# Substitutions in a minibinder against a Caudoviricetes coil containing protein

The target was a coil containing protein from unclassified Caudoviricetes.

Target sequence: MKHKHYDMIVAKAENMELVVFYKLPCEEWWQSESESTTLPDEDDIEYFLCLPKHKKAVLNTLNGGESQVASISSGWLSANCGDPVEWGGEWWYMNPNGESRIKPKKEKRWVVVNPTGNSVNVNLMKTTPDISEYPEGCQAVEIEVEV

Starting binder sequence: GVSFREVKDTGMEIAREVRKNGEEAIESPKVKELIEKLGRLMAEFKRETGDLEKVLFVMAQAEAWANSERLLEELEEAFRRAQ

Co-folded model of the target and the binder:
């Protein structure tokens, strides 16, 4: 009978650079181990592993956030496509050739532009501007920004 | 119907072959047959569930795992043909 965490223990032993995440039975949130030599070997603790380059995206996903993986043809895709939180050695977070990130938050802002296309407001506005307060020919333009 | 697991596993089988043997593996009868099969599985999965993003994810993961843009092109074409 194999150890409960057999595959992760082997993977960590084969690559000591792997990041080890843990979640204690009494706690709500995942955390990363501070010690690079710690093995994921406690039966009553949940563990997860990833390559260092994917650390931020994986921790975000484990704690219920949205993370993304890069696609050459499709841009950024959701990293949480179809799998439960169950570790496997052939997923995106174990692939050195892939790229990952925390999904940027996008918010809408407004800018007022003059007829030549230049902005006339100092700061982007969070609400739709009253165009009647601006010189004739100005337009309110909605844009998306990453925050 | 077609499960996401089946789509994902087929994609990774192709990616493993290309990673192991290089892009010339794409020309082998085995890999060609798997690519056509995956095209059909992706089309059926998308038709049944509407979940295009999962299909795109599988192709992206196969490309990244194999480190092969050519593989991605072949998978996209096979998906298009099967629709």
């Amino acid at each position: 009978m194999k150890h409960k965490h057999y595959d992760m223990i082997v993977a960590k032993a084969e690559n000591m650079e792997l990041v080890v995440f843990y979640k204690l039975p009494c706690e709500e949130w995942w955390q990363s181990e501070s010690e690079s030599t710690t093995l994921p070997d406690e039966d009553d603790i949940e563990y997860f592993l990833c390559l260092p380059k994917h650390k931020k995206a994986v921790l975000n996903t484990l704690n219920g956030g949205e993370s993304q993986v890069a696609s050459i043809s499709s841009g950024w895709l959701s990293a949480n496509c179809g799998d439960p939180v169950e570790w496997g050695g052939e997923w995106w977070y174990m692939n050195p050739n892939g790229e990952s990130r925390i999904k940027p938050k996008k918010e809408k802002r407004w800018v007022v532009v003059n007829p030549t296309g230049n902005s006339v407001n100092v700061n982007l506005m969070k609400t739709t501007p009253d165009i009647s307060e601006y010189p004739e020919g100005c337009q309110a333009v909605e844009i998306e920004v990453e925050v | 119907g077609v499960s996401f697991r089946e789509v994902k596993d087929t994609g990774m089988e192709i990616a493993r072959e290309v990673r192991k043997n290089g892009e010339e593996a794409i020309e082998s009868p085995k890999v060609k047959e798997l690519i056509e099969k995956l095209g059909r599985l992706m089309a059926e999965f998308k038709r049944e569930t509407g979940d295009l993003e999962k299909v795109l994810f599988v192709m992206a993961q196969a490309e990244a795992w194999a480190n092969s843009e050519r593989l991605l092109e072949e998978l996209e074409e096979a998906f298009r043909r099967a629709q």

All structures and outcomes described here were computed, and remain plausible predictions without experimental verification.

## 1. K54M+F57Y+E76T

Predicted binding deteriorated sharply after K54M+F57Y+E76T. In the starting binder, F57 on helix 4 lay against target V69, A79, C81, W91 and W92, while K54 met target C81 and E76 hydrogen-bonded to target S73. The variant had no reliable placement, possibly because tyrosine brought a hydroxyl into a largely nonpolar patch.

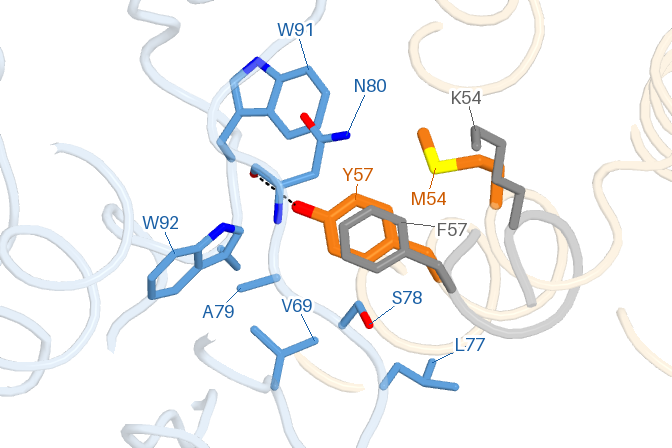
F57Y and K54M near target V69, W91 and W92, with old side chains gray, new ones orange and target residues blue. Each close-up shows one of several predicted models, with close polar atoms joined by dashes; the text counts only contacts that most of the models share.

## 2. F4D+L56Q+F57L

The predicted affinity of F4D+L56Q+F57L came out far behind the working design, still the starting binder. Binder F4 had covered target C81 and G82, and L56 target L77. Making both polar while shrinking F57 may have removed too much hydrophobic surface; no dependable complex emerged.

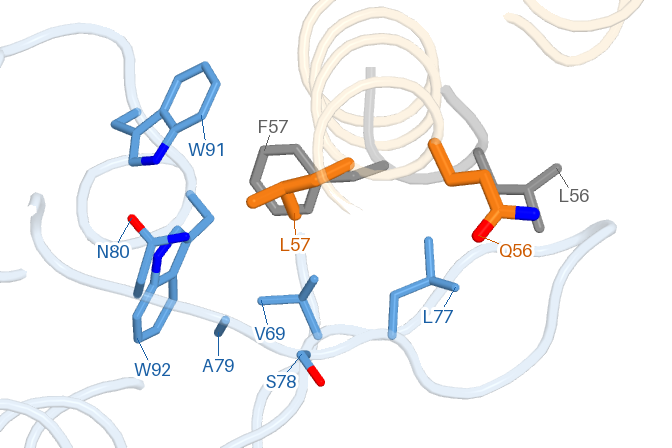
F57L and L56Q near target V69, L77 and W91.

## 3. K8V+E53K+A64L

According to the model, K8V+E53K+A64L greatly decreased binding, leaving the binder's position uncertain. Its K8 had rested on target W91, E53 had hydrogen-bonded to the target S78 backbone, and the backbone of A64 to target N95. Leucine may have been too bulky for so close an approach.

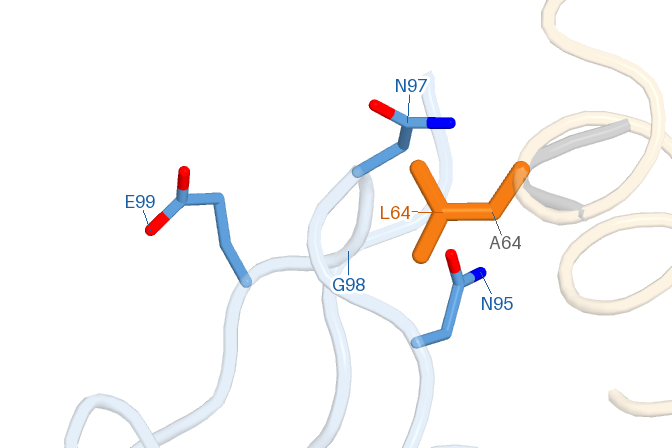
A64L, overlaid on the earlier pose, near target N95 and N97.

## 4. R16W+A64Y+E76D

Carrying R16W+A64Y+E76D, the binder was expected to attach far less firmly. No credible arrangement was found, but tryptophan could not preserve the salt bridge from binder R16 to target E90, and tyrosine might have crowded target N95.

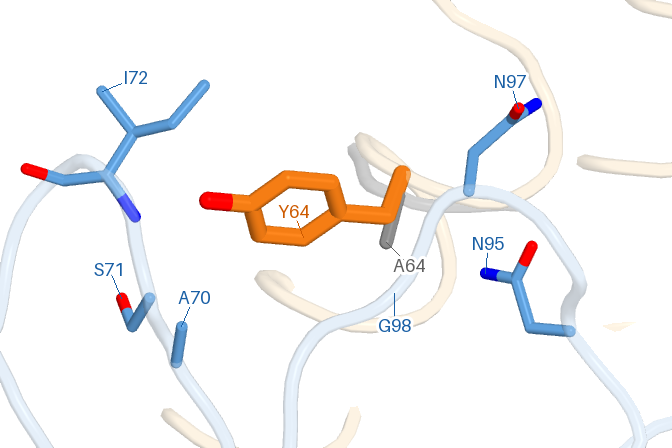
A64Y near target I72, N95 and N97.

## 5. F4N+E53H+K54E

Modelled binding deteriorated after F4N+E53H+K54E. Binder H53 kept the hydrogen bond to the target S78 backbone, but N4 and E54 made no lasting contact. Their predecessors had both touched target C81, so uncovering that area was a plausible cause.

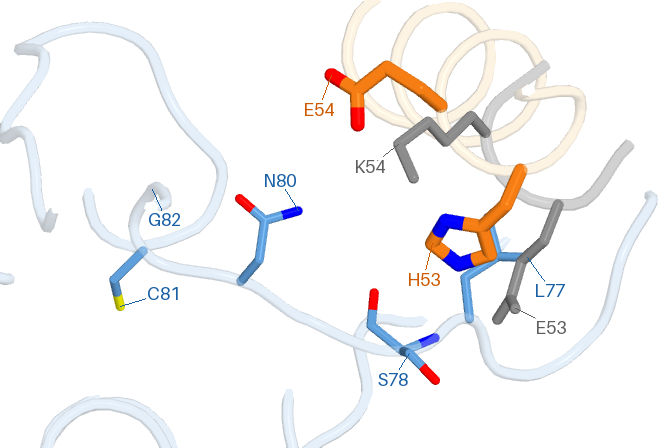
E53H and K54E near target S78, C81 and G82.

## 6. K8L+L56A+A60G

The computed affinity of K8L+L56A+A60G fell far short of the working design, with no settled binding geometry. The original side chains had met target W91, L77 and S71, respectively. Alanine and glycine offered less packing surface, and glycine may also have loosened helix 4.

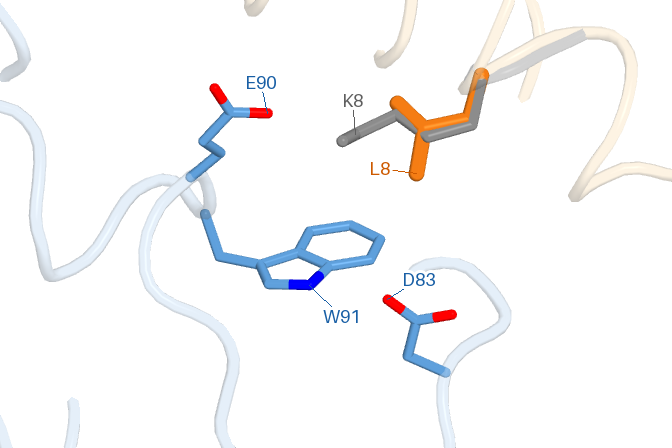
K8L, overlaid on the earlier pose, near target E90 and W91.

## 7. R16K+Q61L+N67Y

In the model, R16K+Q61L+N67Y decreased binding severely. Binder Q61 had grazed target W91 and W92, and the loop residue N67 had met target N97. Lysine kept the charge of R16, though perhaps not its reach to target E90; without a trustworthy complex, the cause stayed open.

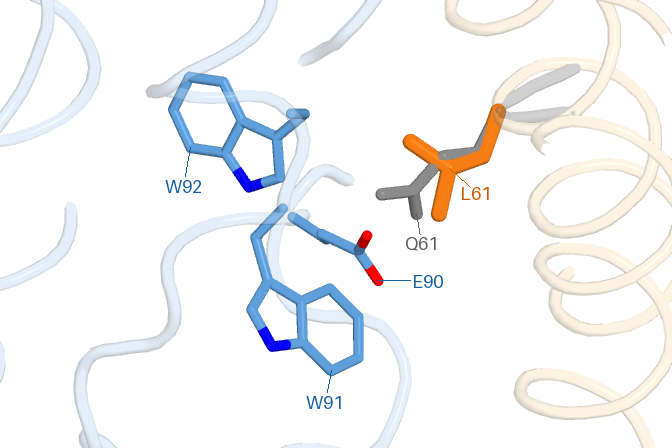
Q61L, overlaid on the earlier pose, near target W91 and W92.

## 8. K8Y+V18I+F57L

With K8Y+V18I+F57L, the binder was predicted to attach more firmly, and this became the working design. Binder Y8 still lay on target W91 and added a hydrogen bond to the target E90 backbone, a dual role suited to a hydroxyl-bearing ring. Binder R19 gained a salt bridge to target E90, W65 a hydrogen bond to its backbone, and E53 another to target S78.

Position 18 stayed out of contact, and L57 only brushed target V69, L77 and S78. Tyrosine thus seemed the likeliest contributor, although it was not tested alone.

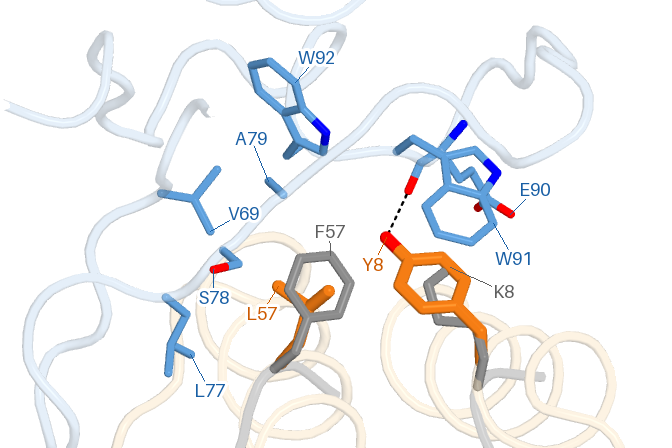
F57L and K8Y near target V69, E90 and W91.

## 9. Q61T+E63I+W65R

Predicted binding worsened greatly after Q61T+E63I+W65R, and the binder could not be placed reliably. Its Q61 had met target W92, and E63 target I72. W65 had spanned target E90, M94 and N95, a broad contact that flexible arginine might reproduce poorly.

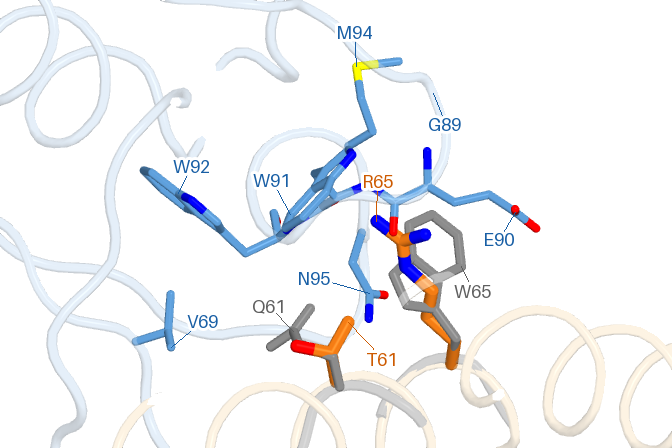
W65R and Q61T, overlaid on the earlier pose, near target E90, W92 and M94.

## 10. R16K+A60N+W65L

The expected affinity of R16K+A60N+W65L lagged far behind the working design. The new contacts were indeterminate, but leucine lacked the ring NH with which binder W65 could bond to the target E90 backbone. Asparagine may also have fitted poorly where A60 met target S71.

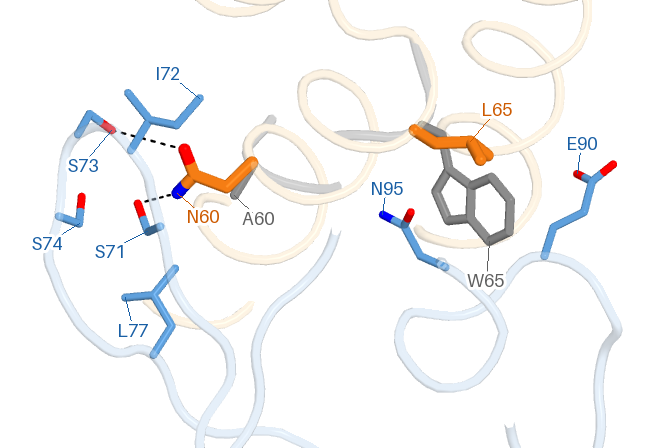
W65L and A60N near target S71, E90 and N95.

## 11. L57F+E69D+E76R

The model indicated that L57F+E69D+E76R greatly decreased binding. Binder F57 packed against target V69 and C81, and R76 kept the hydrogen bond to target S73, but the shorter D69 scarcely reached target I72. Despite new contacts with target N97, the binder lost salt bridges from R5 to target E86 and R19 to target E90, and a hydrogen bond from E53 to target S78. These scattered losses may have outweighed the restored ring.

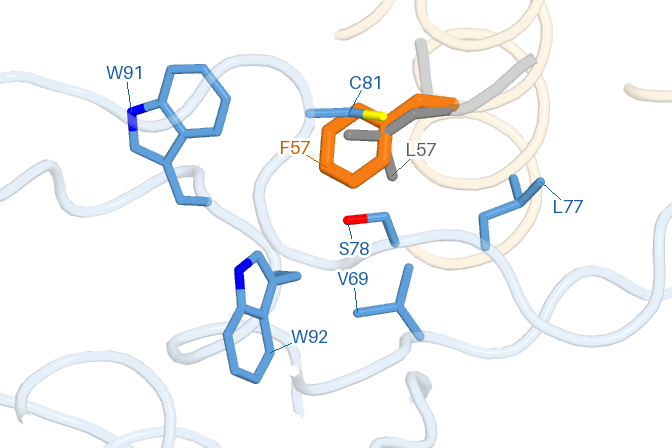
L57F near target V69, C81 and W91.

## 12. F4L+E53N+L56M

Bearing F4L+E53N+L56M, the binder was expected to hold less firmly. Its L4 kept target W91 and added D83, while M56 kept target L77 and added S74. N53 retained the target S78 backbone bond but lost the other S78 bond and the L77 contact, and binder R16 no longer packed against target E90. With gains elsewhere too, the contacts did not clearly explain the decline.

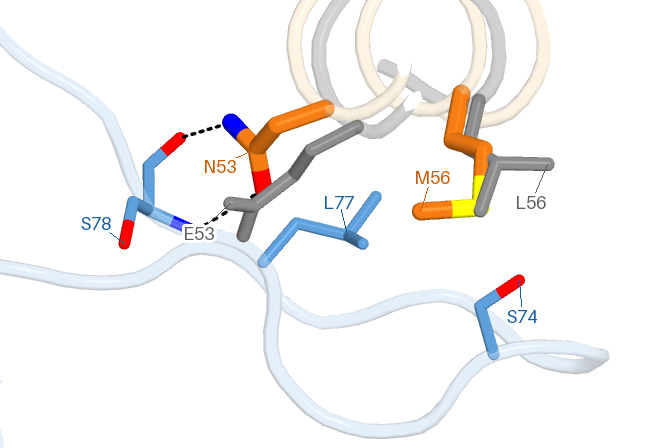
E53N and L56M near target S74, L77 and S78.

## 13. M12N+R16T+L57H

Computed binding deteriorated steeply after M12N+R16T+L57H, with no well-defined complex. Binder M12 and R16 had both lain against target E90, and shorter, uncharged replacements probably could not hold it. Histidine also put polarity beside target V69 and L77.

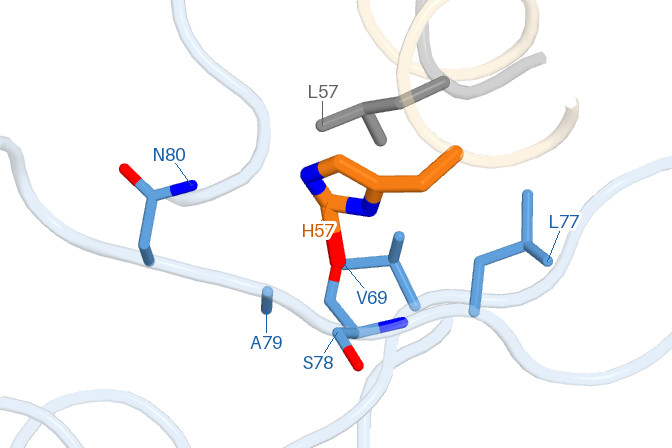
L57H near target V69, L77 and A79.

## 14. M12L+E53Q+A64E

Against the working design, M12L+E53Q+A64E came out far behind in predicted affinity. The milder substitutions altered binder contacts with target E90 and S78, while glutamate added bulk and charge where A64 had skimmed target N95. The unresolved placement prevented apportioning the loss.

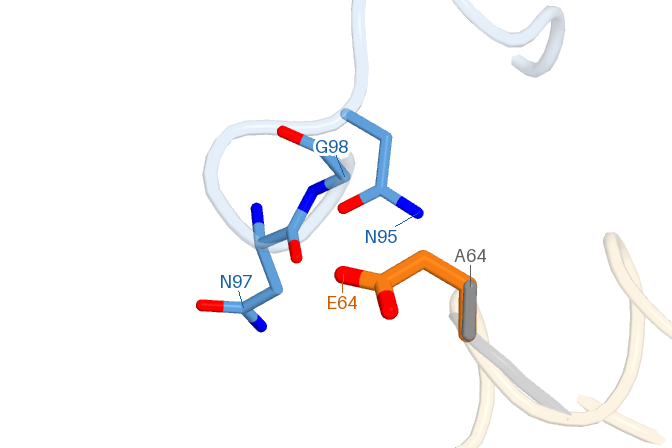
A64E, overlaid on the earlier pose, near target N95 and N97.

## 15. M12F+R16F+L72F

By the model's estimate, M12F+R16F+L72F weakened binding drastically and left no convincing complex. Binder L72, on helix 5, had only grazed target S73. The other rings replaced flexible partners of target E90, and phenylalanine could not supply the salt bridge.

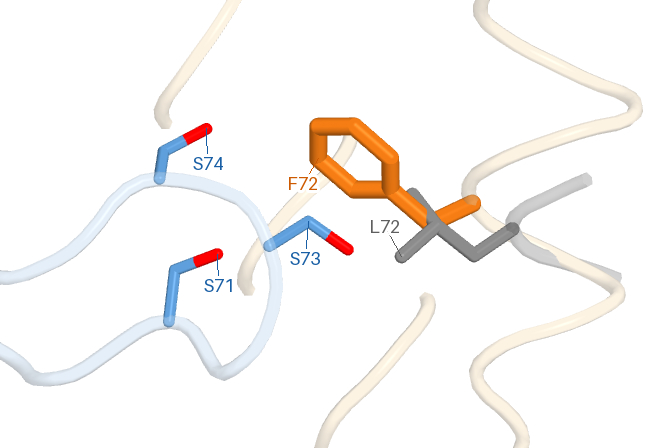
L72F near target S71, S73 and S74.

## 16. R16A+E63Q+E76K

Carrying R16A+E63Q+E76K, the binder was predicted to attach much less firmly, in an uncertain orientation. Alanine removed the charge paired with target E90, while the other substitutions neutralized the binder's side chain at target I72 and reversed the charge at target S73. Any of these could have contributed.

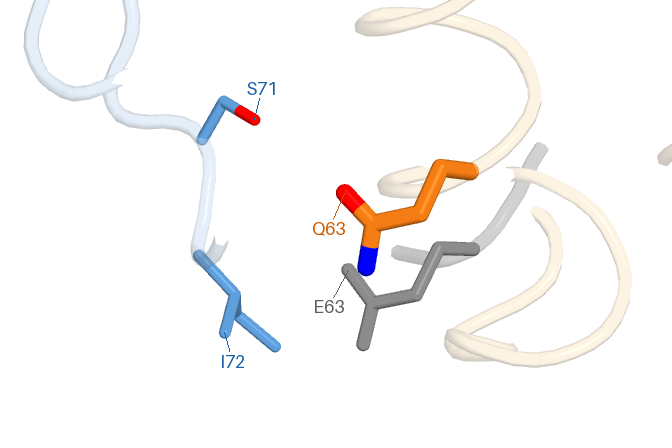
E63Q near target S71 and I72.

## 17. L56K+L57F+A64S

Predicted binding improved after L56K+L57F+A64S, which became the working design. Binder K56 still lay along target L77, presumably through its aliphatic stem, and F57 packed against target V69, C81 and W91. S64 hydrogen-bonded to target N95 and, through the backbone, to N97, suggesting that a small polar residue suited this loop.

Binder F4, K54 and W65 gained contacts with target G82, C81 and P96, respectively, although the R5 salt bridge and an E53 hydrogen bond were lost. L57F had also appeared in design 11, so its value could not be separated from its companions.

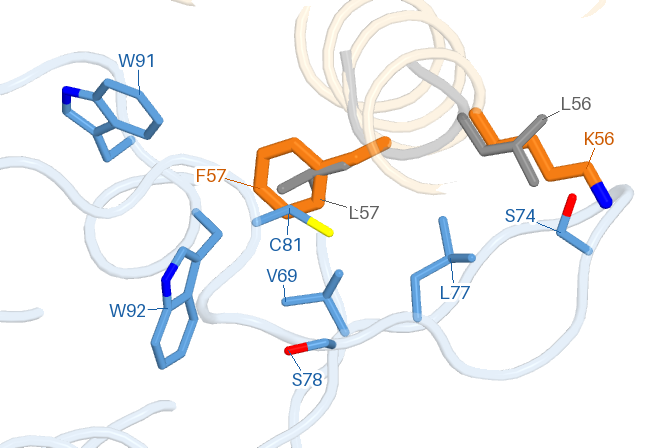
L57F and L56K near target V69, L77, C81 and W91.

## 18. Y8W+K54L+S64L

The modelled affinity of Y8W+K54L+S64L came out far behind the working design, without a reliable placement. Binder Y8, K54 and S64 had hydrogen-bonded to target E90, C81 and N95, respectively. Tryptophan lacked tyrosine's hydroxyl and neither leucine side chain could hydrogen-bond, plausibly weakening all these sites.

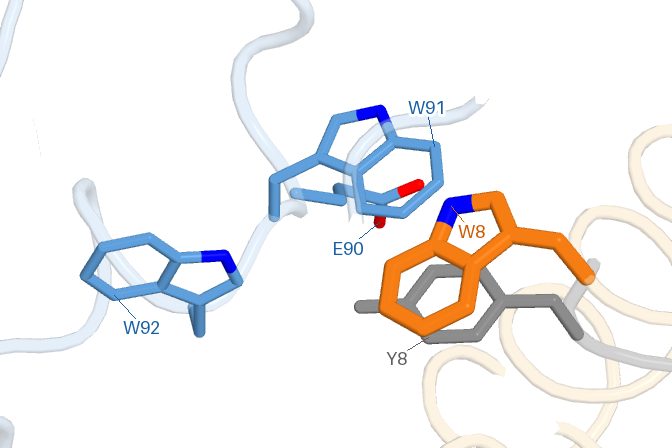
Y8W near target E90, W91 and W92.

## The resulting binder and the target's preferences

Design 17 was the best overall, with a confidently modelled interface and far better predicted binding than the start. It carried K8Y+V18I+L56K+A64S, position 57 having returned to phenylalanine.

Final binder sequence: GVSFREVYDTGMEIAREIRKNGEEAIESPKVKELIEKLGRLMAEFKRETGDLEKVKFVMAQAESWANSERLLEELEEAFRRAQ

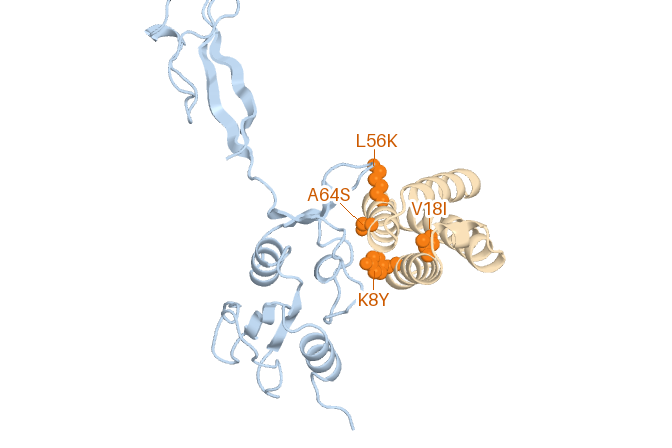
The final complex, with the target pale blue, the binder pale orange and side chains differing from the start as orange spheres.

Because substitutions were always combined, the preferences of individual positions remain inferences. On helix 1, the predictions favored aromatic F4 and Y8 against target W91, and a cluster around target E90: the Y8 hydroxyl, flexible M12, and positively charged R16 and R19. Every design replacing R16, even with lysine, fared much worse.

On helix 4, they favored phenylalanine at 57 against target V69, C81 and W91, with leucine tolerated, and tryptophan at 65 across target E90 and M94 to P96. Small residues suited positions 60 and 64: alanine at target S71 and serine at target N95. Binder E53 and K54 supplied hydrogen bonds to the target backbone, while leucine or lysine at 56 covered target L77. Glutamates 63, 69 and 76 were best retained beside target I72 and S73.

The predictions argued against large side chains at binder position 64, polar rings at 57, small polar residues at 4, and any loss of the partners of target E90.